Side-chain substitutions in an antibody Fv against a Microbacterium methyltransferase

This site poses two chemical problems at once. Its strands mix leucines and a tyrosine with polar and charged side chains, while a neighboring loop crowds carboxylates around an arginine and a proline. A binder must cover the nonpolar surface without burying charges that lack partners. The target is protein-L-isoaspartate carboxylmethyltransferase from Microbacterium sp., possibly a single domain of it. All structures and binding effects described here are computed, and none is measured.

Target sequence: MAFPNAQTLQTWVDEFRDLGYPSAGTLRVLARDGDAATEDGLLTVHLADAETSIYVEPESSASERWLITLEARDEPITLDPAAMLRLAGELASVSALCAFLEARSIAARADRTA

Starting Fv: VH: QVQLQQSGADLVRPGASVKLSCTASGFPYNLFKAHWVKQRPEQGLEWIGRINPLFPVTKYAPKFQDKATLTADTSSNTAYLQLSSLTSEDTAVYYCGRWIPPVSWGQGTTLTVSS VL: DIVMTQSQKLMSTSVGDRVSITCKASQIIRKYLAWYQQKPGQSPKPLIYLASNRLTGVPDRFTGSGSGTDFTLTINNVQSDDLADYFCLQLYQKGKTFGAGTKLELK

Folding the sequences together gives this model.
Amino acid sequence: MAFPNAQTLQTWVDEFRDLGYPSAGTLRVLARDGDAATEDGLLTVHLADAETSIYVEPESSASERWLITLEARDEPITLDPAAMLRLAGELASVSALCAFLEARSIAARADRTA
Amino acid sequence: QVQLQQSGADLVRPGASVKLSCTASGFPYNLFKAHWVKQRPEQGLEWIGRINPLFPVTKYAPKFQDKATLTADTSSNTAYLQLSSLTSEDTAVYYCGRWIPPVSWGQGTTLTVSS
Amino acid sequence: DIVMTQSQKLMSTSVGDRVSITCKASQIIRKYLAWYQQKPGQSPKPLIYLASNRLTGVPDRFTGSGSGTDFTLTINNVQSDDLADYFCLQLYQKGKTFGAGTKLELK
């Protein structure tokens, strides 16, 4: 299956945002080589309290599964219980986003084979 | 493999400002958390700060809070270090680096501040 | 904030020797310490991270040890190619700090 280009991924992310999930994080769609019209998109997520980058991308070009990578930190992080709870909410929203993107990938693949 | 290419050597007058650049390539995702370091022979290595261009989080060493400004351009995968109100103490080699795997350092930019 | 002290600024050695370079943190940093090598005119090169983990391509004669506040970089069987500046870097806090460095030179 073709990896969605950055423009398509941006559309799917905008649709997800319209669902009103409580995640406050910054979602950014980037082109892998800077050309949104023709290059695979990369979804990045900001974890506010953890100050950690998350990358969201398909498992492979042939897969409809979406995987989440938490980038390594330069230093350890210490959170109080309230910040930990907010982080848990952000992680739940990222998981929901991946499920949404998987559904969109399945639908887009079905449309191309139809 | 990440390669960090820094801008060329620069000679500037005291009181001016300068903007040094660091461009990443060879990484499938062009963004990186960029660290900046100043090196003078007598002073060793000094950490200036870092920027993650994906969200507006910067951290500066206290010594550089009023001297340095870190910015980034995600479309060109380039991080910038701006130094203001230059003095002879700003004469140094400046490095950028990615300090999480894959670890990489730029080649350094020599800045000379001379009247 | 965290001061990293390398008490030896200069160490003279001979090829084949065993050398220990020390680094002391002003507060506990557990194992969040890296060691770097730098030769004249070159960028710093990472050797060790998390106090004891060698990066890929670093010879096993380089050994990092320590935890808490006291850390050591040991070079067994020193080679002429090992003559360089060595410095530690704490990675425990958001604000990073370097040691002042230890120059290793040939007797």

The prefixes H: and L: mark the binder's heavy and light chains, and unprefixed residues belong to the target. Numbering runs sequentially along each chain and follows no antibody scheme.

1. The binder bearing H:Asn30Pro is predicted to stick to the target better than the starting design. The asparagine, in CDR-H1, has no steady contact, whereas proline rests against Leu42. Its nonpolar ring suits a leucine neighbor and may also stiffen the loop. The substitution is carried forward.

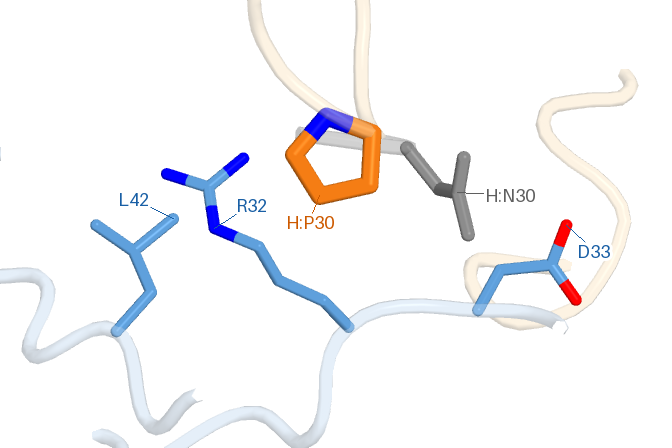
H:Asn30Pro near Arg32, Asp33 and Leu42, with the old side chain gray, the new one orange and target residues blue. Here and below, any dashes link polar atoms that lie close in one sampled model; the text counts only contacts that most of the models share.

2. H:Pro30Gln weakens predicted binding relative to the best design so far. Glutamine gives up Leu42 and finds no lasting partner, and the adjacent H:Tyr29 loses its packing on Tyr55 and its hydrogen bond to Glu57. This suggests that proline, which stays, also positions its neighbor.

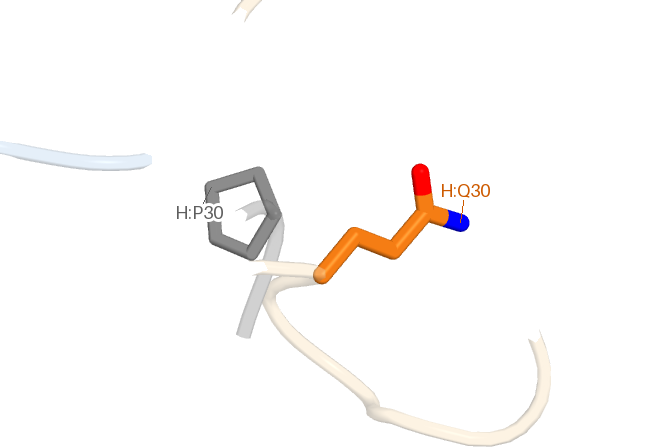
H:Pro30Gln, with the old binder overlaid on the new pose and no target residue close enough to draw.

3. Set against the best design so far, L:Tyr32Ile shows inferior computed binding. Both side chains at this CDR-L1 position lie against Pro76, so the contacts do not explain the decline. Tyrosine is retained.

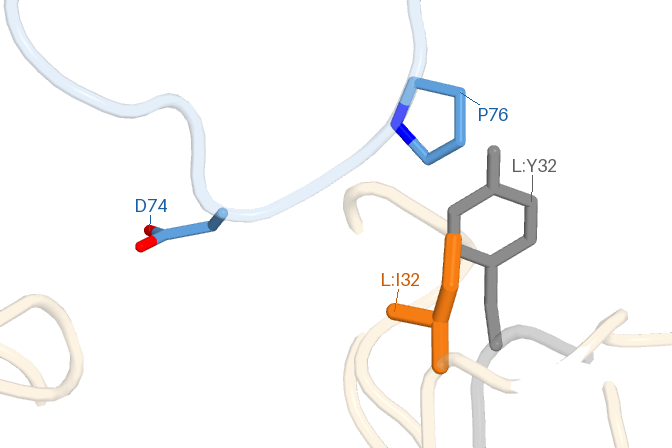
L:Tyr32Ile beside Asp74 and Pro76.

4. Relative to the best design so far, H:Trp99Lys + L:Gln93Trp is predicted to bind far worse. The original residues, in CDR-H3 and CDR-L3, only graze Asp74 and Glu75, respectively. The variant cannot be placed reliably on the target, so its contacts are unknown and neither substitution can be singled out. Both are discarded.

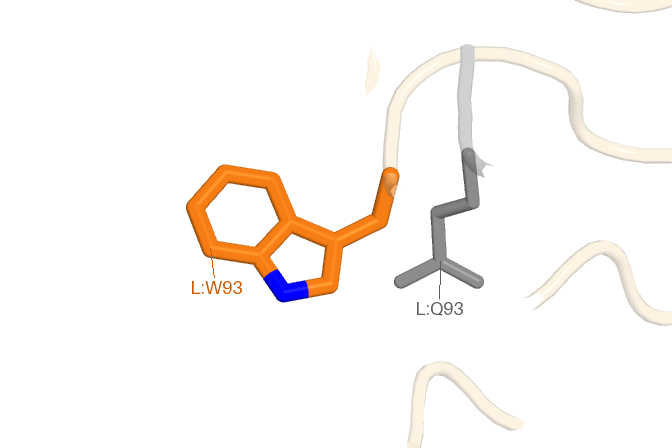
L:Gln93Trp, with no target residue close enough to draw.

5. With L:Tyr32Asn, the binder is expected to hold the target about as tightly as before. Asparagine keeps the Pro76 contact, and H:Tyr29 gains packing against Glu57. Since a small amide serves where isoleucine does less well, hydrophobicity alone seems a poor guide here. Tyrosine stays.

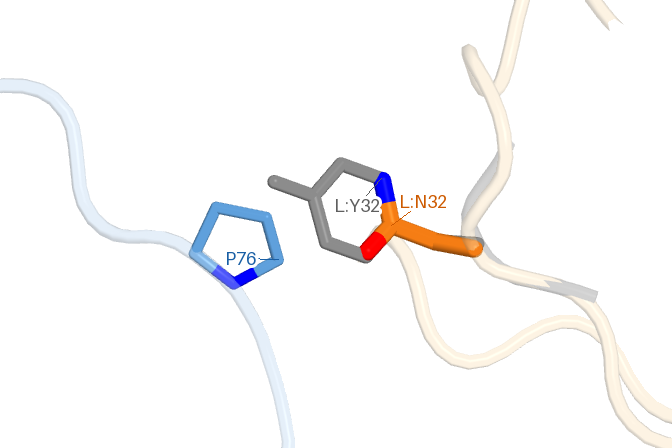
L:Tyr32Asn beside Pro76.

6. The H:Leu54Phe + L:Tyr32Lys variant is predicted to bind far less avidly than the best design so far. In CDR-H2, leucine packs on Thr44, but the larger phenylalanine meets His46 instead. The lysine keeps no steady hold on Pro76 or any other target residue. Either change could be responsible, and neither is kept.

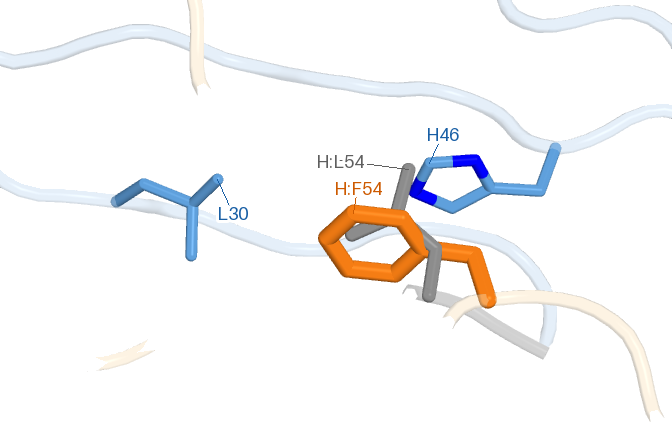
H:Leu54Phe near Leu30 and His46, with the old binder overlaid on the new pose.

7. The binder bearing H:Ile100His + L:Lys96Asn sticks far worse in the model than the best design so far. Isoleucine in CDR-H3 lies along Glu71, Ala72 and Asp74, and lysine in CDR-L3 forms a salt bridge with Glu75. The pair thus removes both nonpolar packing and a positive charge from the acidic loop, which may be why no dependable pose emerges. Both original residues remain.

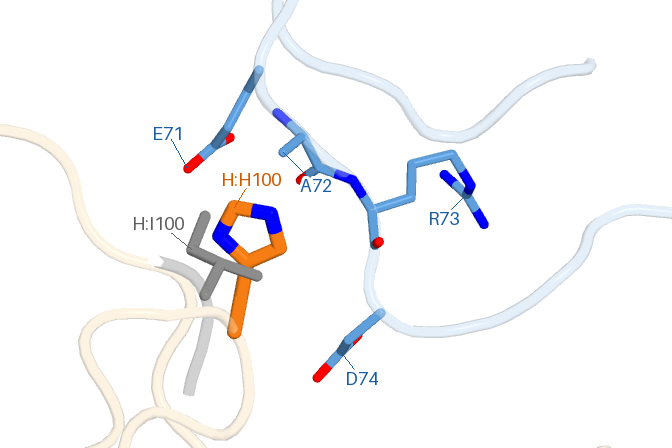
H:Ile100His beside Glu71, Ala72, Arg73 and Asp74.

8. H:Lys33Arg + H:Leu54Val strengthens predicted binding. Arginine in CDR-H1 preserves the lysine's salt bridge with Asp74, and its guanidinium offers more hydrogen-bond donors. Valine trades the leucine's Thr44 contact for packing on Leu30 and a backbone hydrogen bond to Arg28. H:Phe32 also settles onto Thr44 and Ser53, perhaps using the vacated room, and H:Tyr29 packs against Glu57. The credit cannot be divided, and both substitutions are carried forward.

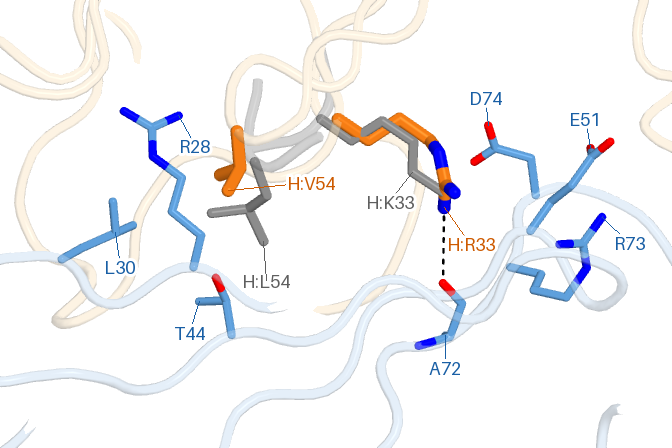
H:Leu54Val and H:Lys33Arg among Arg28, Leu30, Thr44, Glu51, Ala72, Arg73 and Asp74.

9. Compared with the best design so far, H:Val57Ile is essentially indistinguishable in computed binding. The longer CDR-H2 side chain turns a glancing touch on His46 into packing, and H:Phe55 gains a backbone hydrogen bond to Arg28. These additions bring no clear benefit, and valine stays.

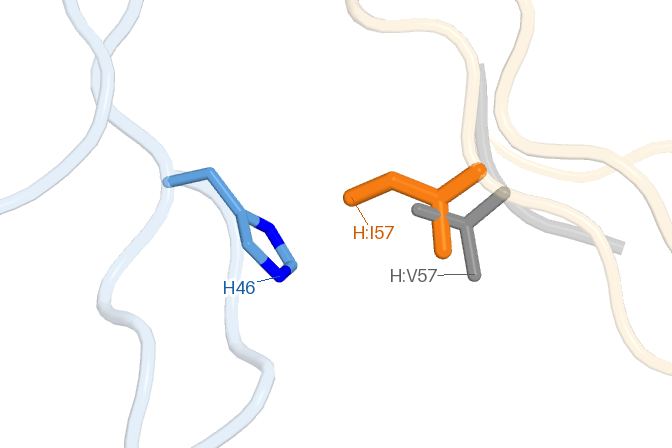
H:Val57Ile beside His46.

10. Relative to the best design so far, H:Tyr29Met + L:Leu91Asn is expected to bind far worse. Tyrosine packs on Leu42, Tyr55 and Glu57 and hydrogen-bonds to that glutamate. Methionine, lacking both ring and hydroxyl, makes no steady contact, and H:Phe32 comes away from Thr44, Ser53 and Tyr55. In CDR-L3, asparagine hydrogen-bonds to the Asp74 backbone, where leucine only brushes the loop. The lost aromatic contacts are the likelier cause, though this is not isolated. The pair is dropped.

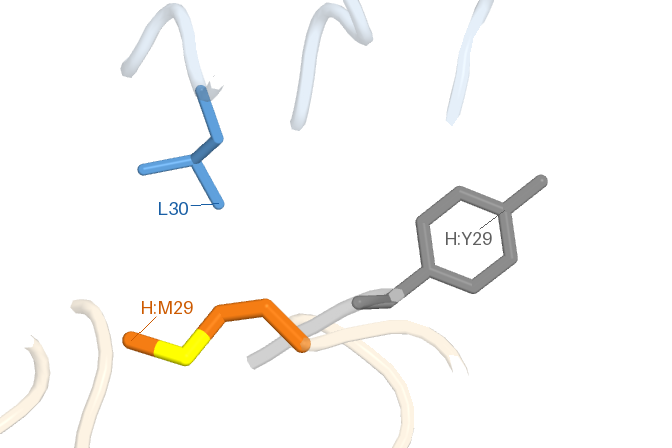
H:Tyr29Met near Leu30, with the old binder overlaid on the new pose.

11. L:Lys96Leu makes this binder stick far less tightly in the prediction. Lysine packs on Asp74 and pairs with Glu75, while the leucine variant has no trustworthy pose. Here the lysine is replaced on its own, so the result points to a need for its positive charge beside these carboxylates. It is retained.

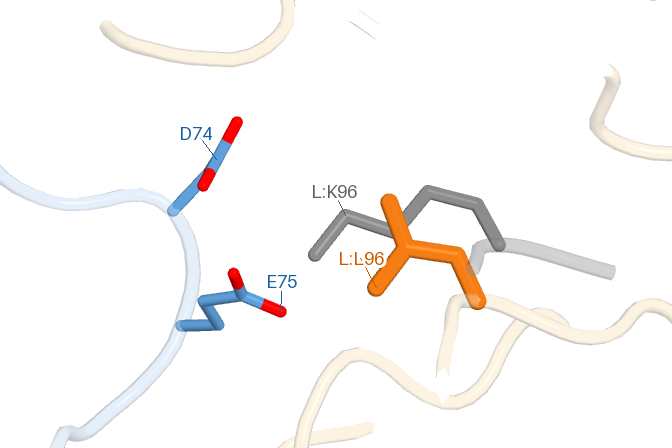
L:Lys96Leu beside Asp74 and Glu75.

12. The H:His35Arg + L:Leu91Ile variant is predicted to bind far less avidly than the best design so far. The CDR-H1 histidine hydrogen-bonds to Asp74, and the leucine skims Asp74, Glu75 and Pro76. The variant's placement is too uncertain to assign contacts. Arginine could complement the aspartate's charge, but its length, or the branching of isoleucine, may not fit. Neither is kept.

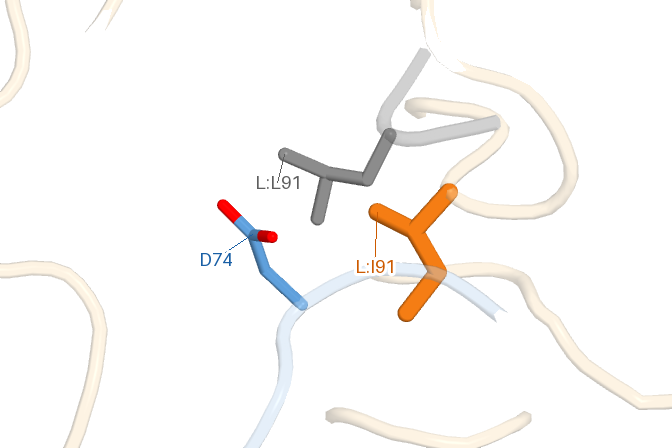
L:Leu91Ile near Asp74.

13. The binder bearing H:Val54Ile is predicted to stick about as well as the best design so far. Isoleucine keeps the Leu30 contact and the backbone hydrogen bond to Arg28, and adds packing on that arginine. H:Arg50 meanwhile comes close to the like-charged Arg73, which may offset the gain. Valine stays.

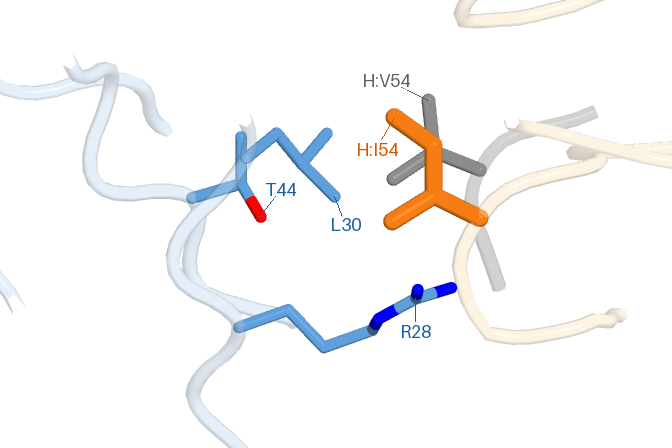
H:Val54Ile among Arg28, Leu30 and Thr44.

14. L:Lys94Pro strengthens computed binding. Proline in CDR-L3 forfeits the lysine's salt bridge with Glu51 but still packs on Glu75. Elsewhere, H:Phe55 gains Leu27, H:Val57 packs on His46 and framework H:Thr74 hydrogen-bonds to Arg28, while L:Lys96 stops packing on Asp74. A more rigid loop may seat the Fv better against the strands, outweighing the lost ion pair. The substitution is carried forward.

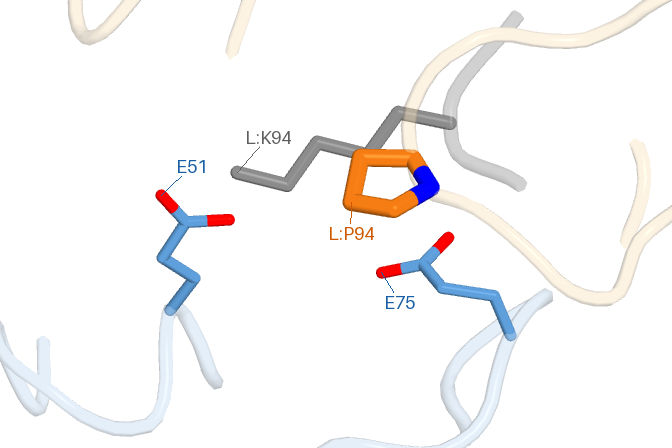
L:Lys94Pro near Glu51 and Glu75.

15. Set against the best design so far, H:His35Tyr + H:Arg98Asn shows far inferior predicted binding. It replaces the histidine that hydrogen-bonds to Asp74 and the CDR-H3 arginine that pairs with Glu71, and no credible pose results. Disturbing these partners of the acidic loop is a plausible cause, although their shares are unknown. Both original residues remain.

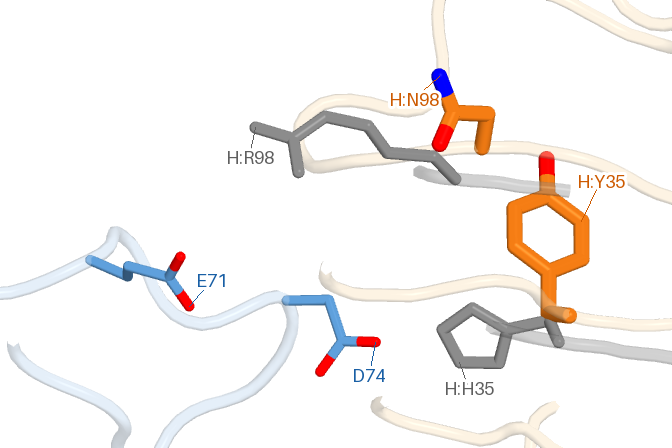
H:His35Tyr and H:Arg98Asn near Glu71 and Asp74.

16. Relative to the best design so far, H:Trp99Phe is expected to bind worse. Either ring makes only marginal contact with Asp74. Although L:Lys96 regains packing on Asp74, H:Tyr29 loses its hydrogen bond and packing with Glu57, and H:Val57 leaves His46. The effect appears indirect, and tryptophan stays.

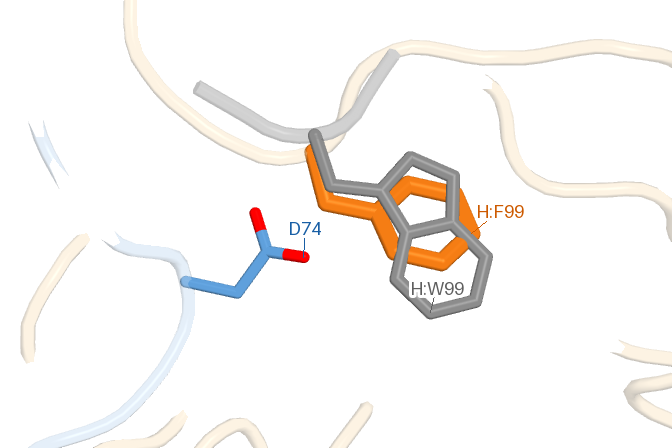
H:Trp99Phe near Asp74.

17. H:Trp99Tyr makes the binder stick less tightly in the model. Tyrosine, like tryptophan, scarcely reaches Asp74. H:Ile100 loses Glu71, and L:Lys96 packs on Asp74 but no longer forms a salt bridge with it. As both smaller rings fall short, the bulky indole may brace the surrounding binding loops. It is retained.

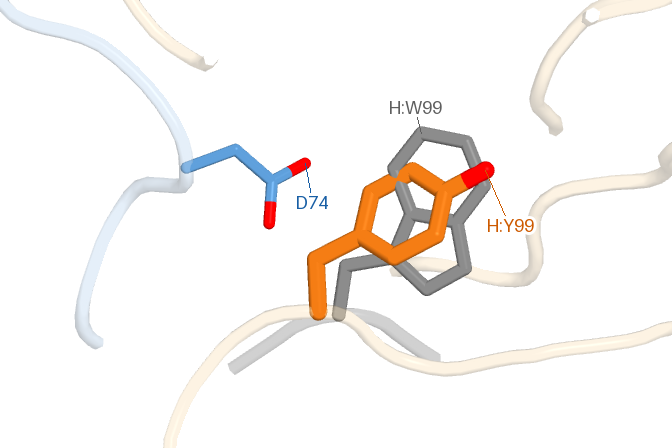
H:Trp99Tyr near Asp74.

18. The H:Phe32Asn variant is predicted to bind less avidly than the best design so far. The CDR-H1 phenylalanine spans Thr44, Ser53, Tyr55 and Glu71. Asparagine hydrogen-bonds to Ser53 and Glu71 but packs only on the latter. H:Pro30 shifts from Leu42 to Tyr55, H:Val54 leaves Leu30, and H:Asn52 loses its hydrogen bond to Ser53. The new polar bonds apparently cannot replace the ring's broad coverage, and phenylalanine stays.

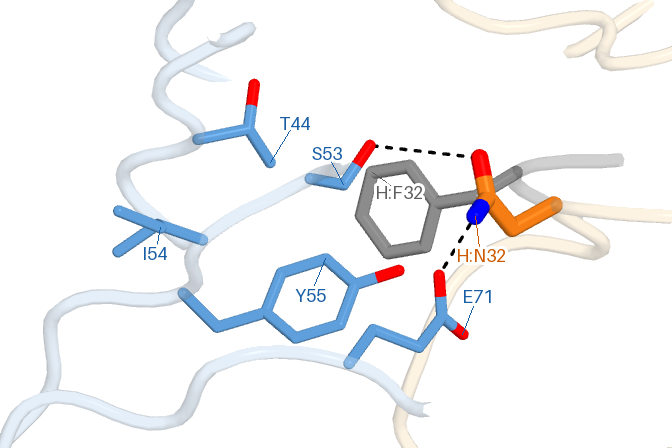
H:Phe32Asn among Thr44, Ser53, Ile54, Tyr55 and Glu71.

The best design overall is design 14, which carries H:Asn30Pro + H:Lys33Arg + H:Leu54Val + L:Lys94Pro. It is predicted to bind far better than the starting Fv, and its modelled interface is of moderate confidence.

Final Fv: VH: QVQLQQSGADLVRPGASVKLSCTASGFPYPLFRAHWVKQRPEQGLEWIGRINPVFPVTKYAPKFQDKATLTADTSSNTAYLQLSSLTSEDTAVYYCGRWIPPVSWGQGTTLTVSS VL: DIVMTQSQKLMSTSVGDRVSITCKASQIIRKYLAWYQQKPGQSPKPLIYLASNRLTGVPDRFTGSGSGTDFTLTINNVQSDDLADYFCLQLYQPGKTFGAGTKLELK

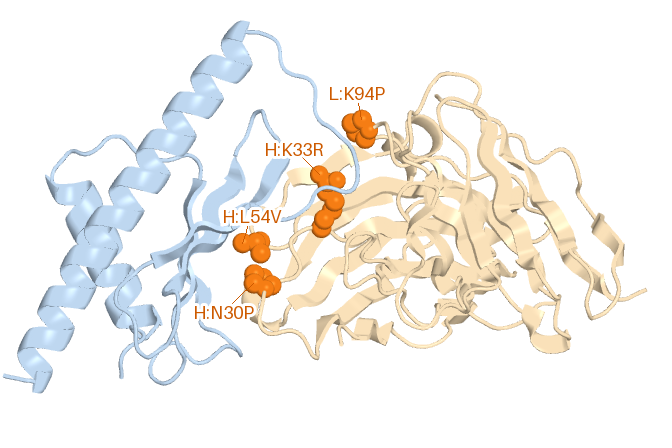
The whole final complex, with the target pale blue, the binder pale orange and side chains that differ from the start as orange spheres.

On the strands, the predictions favor aromatic and compact nonpolar side chains. H:Tyr29 and H:Pro30 cover Leu42, with the tyrosine also bonding to Glu57. H:Phe32 spans Thr44, Ser53 and Tyr55, and H:Phe55, never varied, covers Thr26 to Arg28 and Thr44 to His46. Valine or isoleucine at H:54 suits Leu30.

At the acidic loop, the predictions favor cations and hydrogen-bond donors: L:Lys96 and H:Arg33 for Asp74 and Glu75, H:His35 for Asp74, and H:Arg98 for Glu71. Of these, only the lysine is tested alone. H:Ile100 supplies packing along the loop, tryptophan is preferred at H:99 despite its minimal contact, and tyrosine or asparagine serves at L:32 beside Pro76. Not every salt bridge is needed, since proline outperforms lysine at L:94.

The predictions argue against polar amides at H:30 and H:32, smaller rings at H:99, isoleucine at L:32 and an uncharged residue at L:96. More tentatively, they discourage replacing H:Tyr29 or putting a larger side chain in place of H:His35.